A nanobody against a Streptomyces Ig domain

A loop tryptophan near the end of the chain is the landmark of this site on an Ig domain-containing protein from an unclassified Streptomyces. The binder is a nanobody of 112 residues. All structures and binding effects here come from computation, and none has been measured.

Target sequence: MFGDGTPPGGALSVANPGAQTCRFNQSCSIQVTASGGTAPLRLAASGLPFGLSIDPTTGRITGKPWQVGTLQVTATATDSTGASASTTFPLTVNWF

Starting nanobody: EVQLVESGGGLVQAGGSLRLSCVASGITIGNNIMAWYRQPPGNERDWVATIRKGETRYADSVKGRFTVSRDNAKNTLYLQMNSLEPEDTATYYCWDNKNSIWGQGTLVTVSS

A model of the two together, with the target as the first chain:
Amino acid sequence: MFGDGTPPGGALSVANPGAQTCRFNQSCSIQVTASGGTAPLRLAASGLPFGLSIDPTTGRITGKPWQVGTLQVTATATDSTGASASTTFPLTVNWF
Amino acid sequence: EVQLVESGGGLVQAGGSLRLSCVASGITIGNNIMAWYRQPPGNERDWVATIRKGETRYADSVKGRFTVSRDNAKNTLYLQMNSLEPEDTATYYCWDNKNSIWGQGTLVTVSS
């Protein structure tokens, strides 16, 4: 049933992390978590401000943002079969 | 329609200075958060400086050498670049955060 420690396949999904905040030009870290599907999973993000990027293996968004305001970020997981799932959350970058 | 038009780029020797201008039309720049970015040849666009009202912030690589300012009467954002280095060679872009618009860019080439 279970492979090499991989849980049984459920529907691929990406947890919505809710509204997120970062400060302008300060280190920022946001974890995007996917579950289900057939491993390995890969994460991508669109709508990130300049200065932030996502690690496709861990789903961790890191960096220092250089835009101010609220941006809509879409995180997408893709599994080894080509299935995909997405979630969209607001990321607010504050000047202070 | 809103436009940002950069000018003042050119070829300059290392150690020299340039002043870039960004003239806005279709908006009043007022207290908008505005910024300068640059794109070195073959590289990604990088942040240079941002102004919010009267407060300014700079990338570490330019701090102490570059000064961002604005003249609301002329609806213009400026970047004074001193002590230029070859690593400052890039196309410089003006950005208006409120309207999310870029200018067309102005090329700065710093020769060694």

Numbering runs sequentially along each chain, without an antibody scheme. The target's Trp95 shares the site with Phe24, Asn25, Phe50, Trp66, Gln67, Val68 and Phe96, all in loops. Every substitution is in the nanobody, and each mutant is built from and compared with the current lead, initially the starting design.

What does Thr50 to Asn do in CDR2?

Result: The mutant is expected to be a much weaker binder. Thr50 rests against the target's Phe24 and Trp95, while Asn gives no reliable model of the complex. Its polar amide probably suits these rings less well than threonine's methyl group.

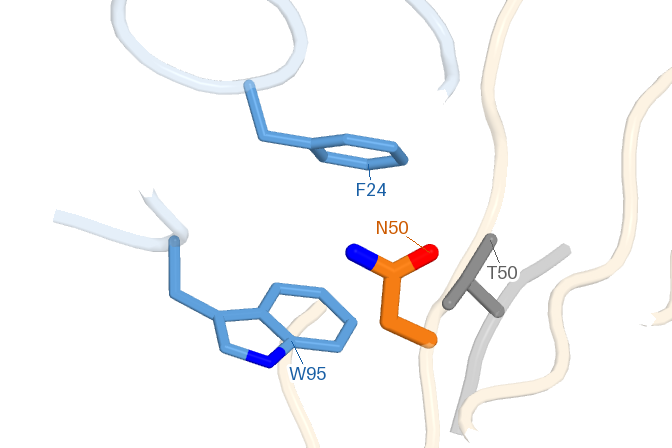
Thr50 to Asn near the target's Phe24 and Trp95, with the old side chain gray, the new one orange and target residues blue. Only one of the repeated predictions is pictured each time, with dashes for its possible hydrogen bonds; the discussion ignores those that don't recur across predictions.

How does Ile33 to Gly fare in CDR1?

Result: Much weaker binding is predicted. Ile33 leans on the target's Val68, and glycine has no side chain to offer there, which may explain why the docking becomes uncertain.

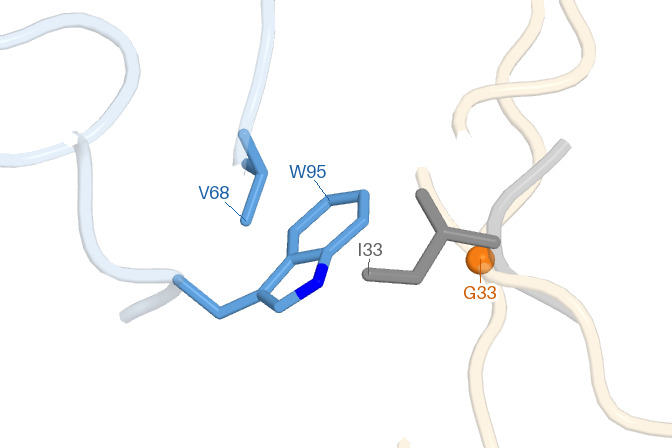
Ile33 to Gly, with the target's Val68 and Trp95.

What about Ile33 to Asp, Arg52 to Pro and Asn97 to Asp together?

Result: Expect a far weaker binder, with no settled placement. In the lead, Ile33 and CDR3's Asn97 engage the target's Val68, the latter by a backbone hydrogen bond, while CDR2's Arg52 lies on target Trp95 and Phe96. Any of the changes could be responsible.

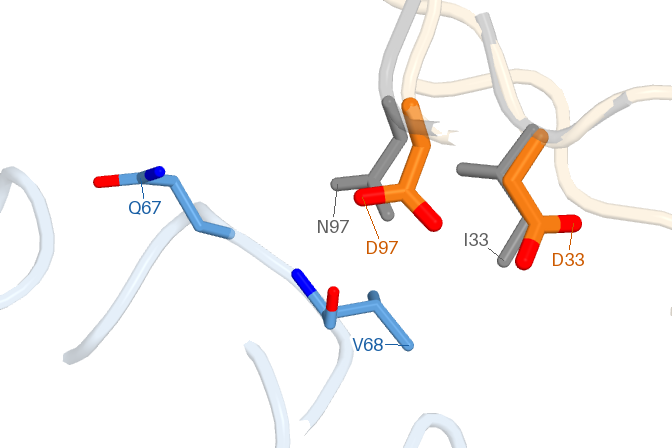
Asn97 to Asp and Ile33 to Asp, overlaid on the lead's pose near target Gln67 and Val68.

What comes of combining Arg52 to Ser, Arg57 to Gln and Asn97 to Leu?

Result: Predicted binding falls sharply. Both CDR2 arginines normally touch the target's Trp95, and leucine's side chain cannot hydrogen-bond as Asn97 does. No dependable structure emerges to separate these effects.

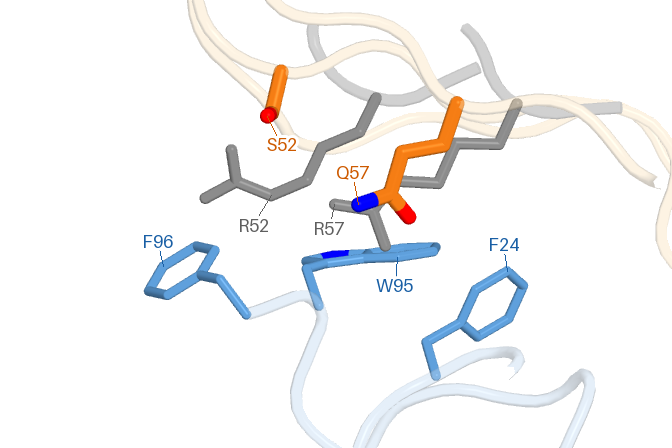
Arg57 to Gln and Arg52 to Ser, with target Phe24, Trp95 and Phe96.

And Arg57 to Gln alone?

Result: This should bind about as well as the lead, which stays unchanged. Glutamine loses arginine's hydrogen bond to the backbone of target Trp95 but still lies against that residue and Phe24. The bond and the charge thus seem dispensable, and this substitution alone does not explain the preceding loss.

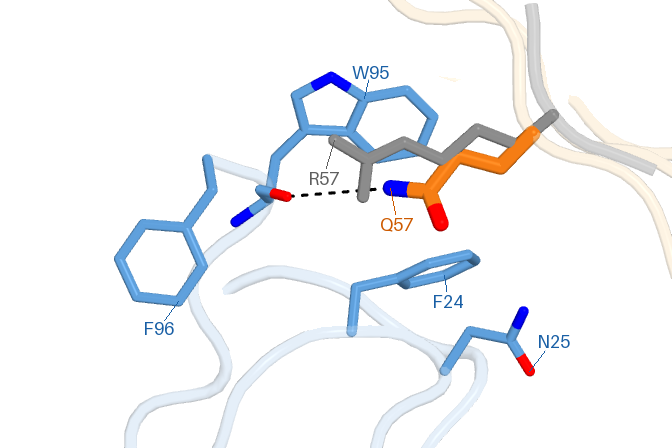
Arg57 to Gln among the target's Phe24, Asn25, Trp95 and Phe96.

How does Arg57 to Ile compare?

Result: It is expected to be a weaker binder, and its position on the target is unclear. Isoleucine branches close to the backbone, so it may not lie along target Phe24 and Trp95 as the longer, flexible arginine and glutamine do.

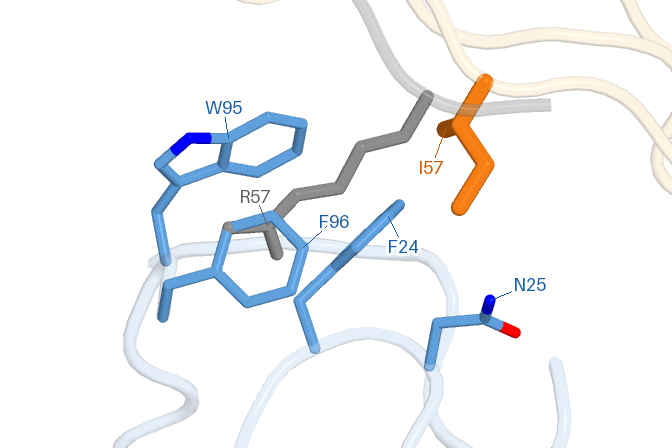
Arg57 to Ile among the target's Phe24, Asn25, Trp95 and Phe96.

What happens with Arg52 to Lys?

Result: The prediction is for weaker binding. Arginine's contacts with target Trp95 and Phe96 give way to an uncertain arrangement. Lysine keeps the positive charge, so side-chain shape probably matters more here.

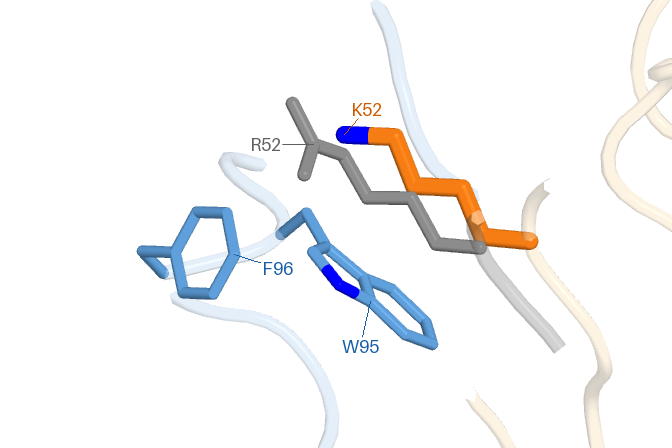
Arg52 to Lys beside the target's Trp95 and Phe96.

What is the effect of Asn32 to Asp in CDR1?

Result: The mutant is expected to be a stronger binder and becomes the current lead. Neither residue touches the target consistently, so contacts do not explain the gain.

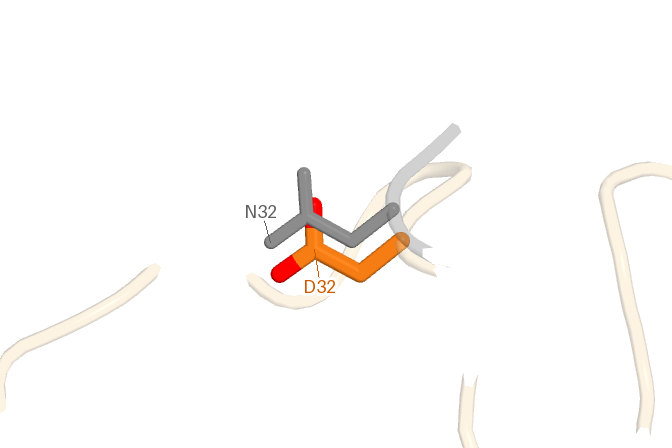
Asn32 to Asp, with no target residue close enough to draw.

How do Ile33 to Met, Arg52 to Ile and Asn97 to Met fare as a set?

Result: A much weaker binder is predicted, without a trustworthy docking. The set alters both contacts with target Val68, including Asn97's hydrogen bond, and one with target Trp95. No single substitution can be blamed.

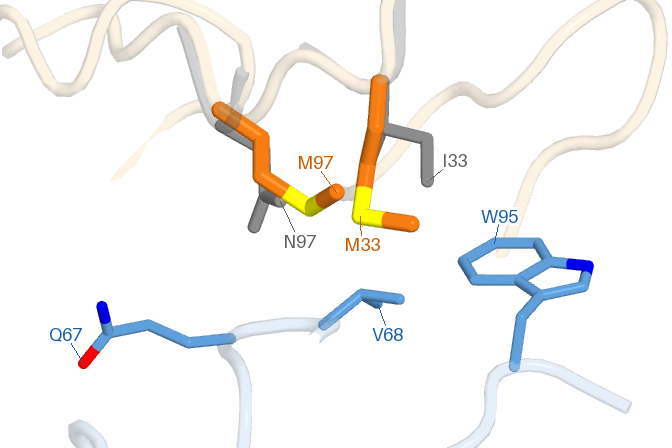
Ile33 to Met and Asn97 to Met, overlaid on the lead's pose near target Gln67, Val68 and Trp95.

What does Ile33 to Glu do?

Result: Binding is expected to strengthen, and Glu33 joins Asp32 in the current lead. Glutamate keeps isoleucine's contact with target Val68 and adds a hydrogen bond to its backbone, apparently using its carbon stem for one and its polar tip for the other. Nearby, the binder's Arg52 now reaches Val68, and Asn97 touches and hydrogen-bonds to target Gln67.

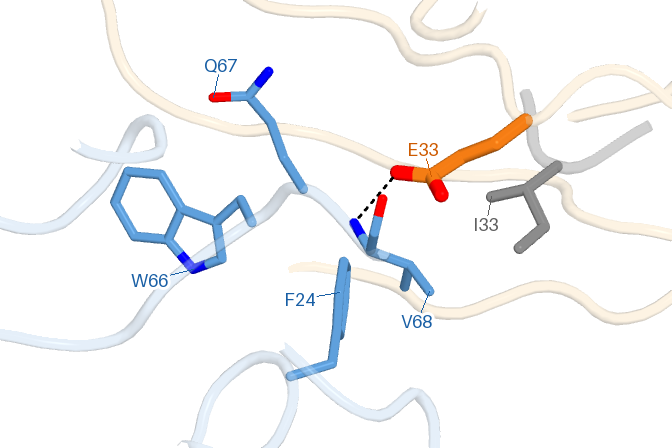
Ile33 to Glu, with the target's Phe24, Trp66, Gln67 and Val68.

And Glu33 to Asp?

Result: This is expected to be a far weaker binder, with no clear binding mode. Aspartate has the same charge but is one carbon shorter, probably too short to both cover target Val68 and reach its backbone.

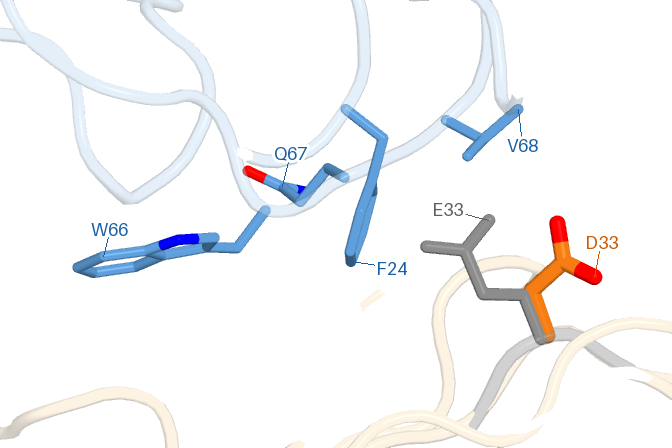
Glu33 to Asp, overlaid on the lead's pose near target Phe24, Trp66, Gln67 and Val68.

What follows from Arg57 to Thr?

Result: Predicted binding drops steeply, and arginine's contacts with target Phe24 and Trp95 have no reliable counterpart. Threonine is short and branched like isoleucine, which supports the idea that this position needs reach.

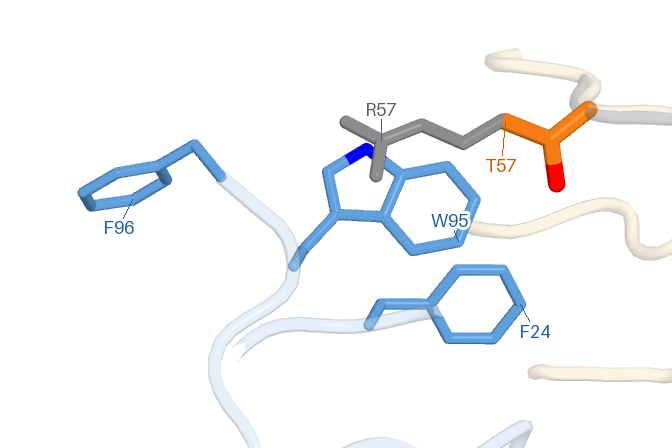
Arg57 to Thr, overlaid on the lead's pose near target Phe24, Trp95 and Phe96.

How does Thr50 to Lys turn out?

Result: A far weaker binder is expected, and the complex is poorly defined. Lysine brings length and charge to threonine's place against target Phe24 and Trp95. Like asparagine, it may be too large and polar for the spot.

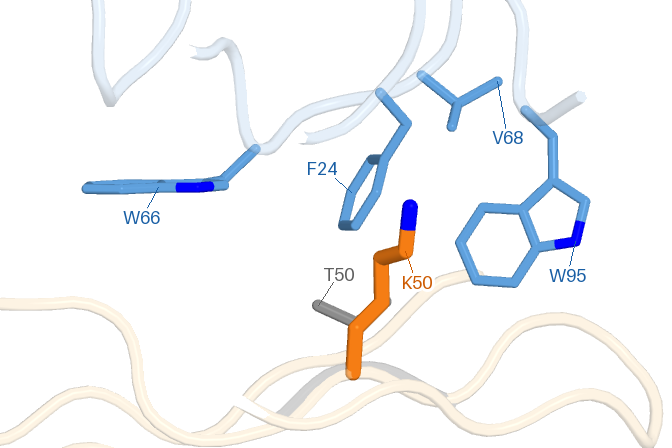
Thr50 to Lys, overlaid on the lead's pose near target Phe24, Trp66, Val68 and Trp95.

What about Glu55 to Arg in CDR2?

Result: The mutant should bind much more weakly. Glu55 touches and hydrogen-bonds to target Trp95, whereas arginine yields no convincing placement. Swapping a hydrogen-bond acceptor for a bulkier, positive donor plausibly breaks that pairing.

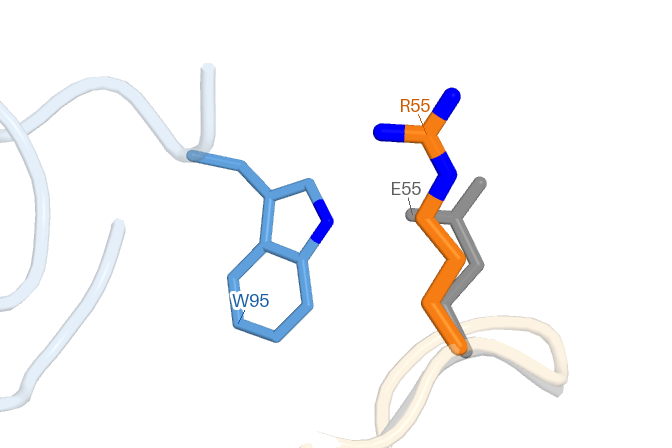
Glu55 to Arg, overlaid on the lead's pose beside target Trp95.

What does Glu33 to Trp bring?

Result: Expected binding is much weaker, and the docking is unresolved. The large ring probably crowds target Val68, and it lacks the carboxylate that bonds to the backbone there.

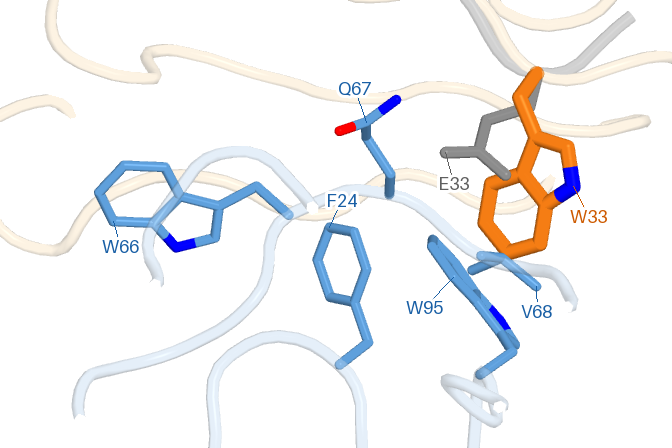
Glu33 to Trp, overlaid on the lead's pose near target Phe24, Trp66, Gln67, Val68 and Trp95.

What if Thr50 to Lys, Arg57 to Leu and the nanobody's own Trp95 to Ile are combined?

Result: This is predicted to be a much weaker binder, again with no firm placement. Positions 50 and 57 face target Phe24 and Trp95, while the nanobody's Trp95, in CDR3, meets target Phe50. Lys50 alone caused a large predicted loss, so the other two cannot be judged.

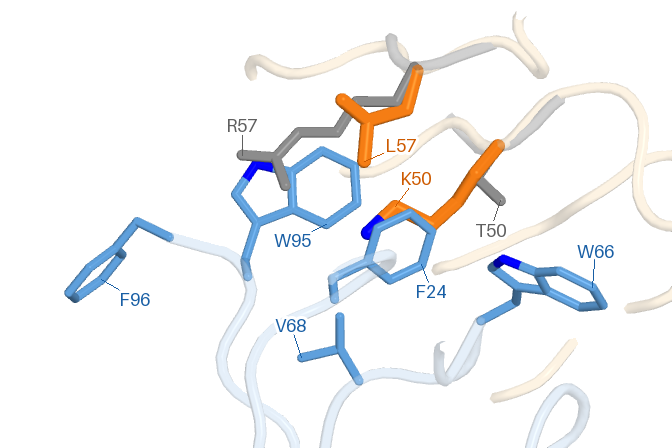
Arg57 to Leu and Thr50 to Lys, overlaid on the lead's pose near target Phe24, Trp66, Val68, Trp95 and Phe96.

How do Arg52 to Ile, Glu55 to Asp and Ser100 to Lys fare together?

Result: The mutant is expected to be a stronger binder and becomes the current lead. Ile52 keeps arginine's contacts with target Val68 and Trp95, a nonpolar pair that should suit it. Asp55 still touches and hydrogen-bonds to that tryptophan. In CDR3, Lys100 just grazes target Gln67, where serine had no lasting contact. The credit belongs to the set as a whole.

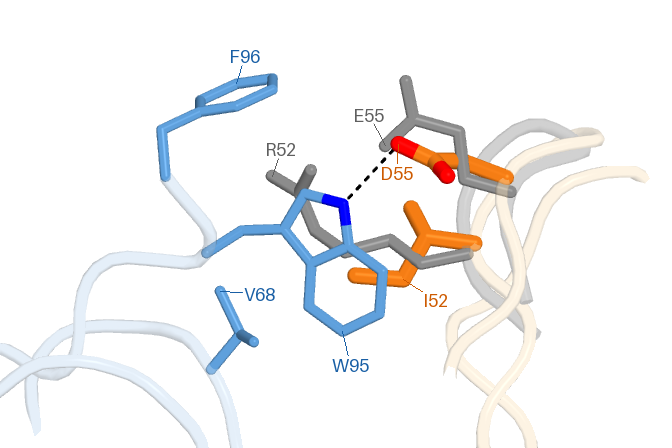
Arg52 to Ile and Glu55 to Asp, with the target's Val68, Trp95 and Phe96.

This mutant is the best design overall, carrying Asp32, Glu33, Ile52, Asp55 and Lys100. It is expected to be a far stronger binder than the starting nanobody, and its interface is modelled with confidence.

Final nanobody: EVQLVESGGGLVQAGGSLRLSCVASGITIGNDEMAWYRQPPGNERDWVATIIKGDTRYADSVKGRFTVSRDNAKNTLYLQMNSLEPEDTATYYCWDNKNKIWGQGTLVTVSS

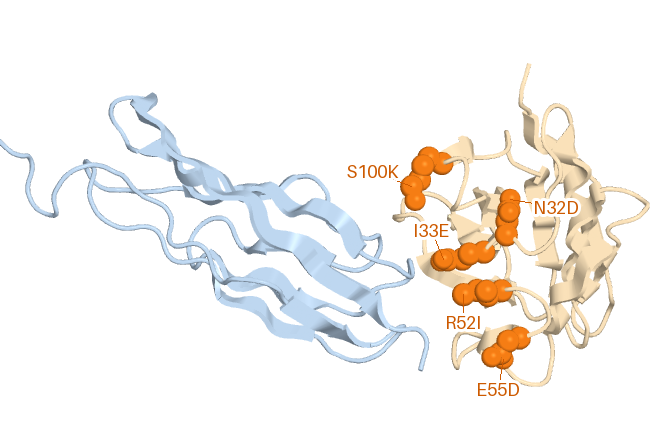
The final complex, with the target pale blue, the binder pale orange and side chains that differ from the start as orange spheres.

The predictions favor a binder that gathers CDR2 around the target's Trp95: compact threonine at 50, isoleucine or arginine at 52, an acidic hydrogen-bond acceptor at 55, and a long, flexible arginine or glutamine at 57. At the target's Val68 they favor glutamate at 33, which both covers it and bonds to its backbone, with Asn97 bonding to neighboring target Gln67. Asp32 helps without steady contact.

The binder's aromatic residues complete the modelled interface, though none was changed alone. Tyr37, Trp95 and Trp102 meet target Phe50, Tyr37 also bonds to the backbone of target Trp66, and Trp47 covers target Phe24, Asn25 and Trp66.

The predictions argue against glycine, aspartate or tryptophan at binder position 33, larger polar residues at 50, lysine at 52, arginine at 55 and short, branched residues at 57. Matching a charge is not enough at this site, where length and shape appear to count as well.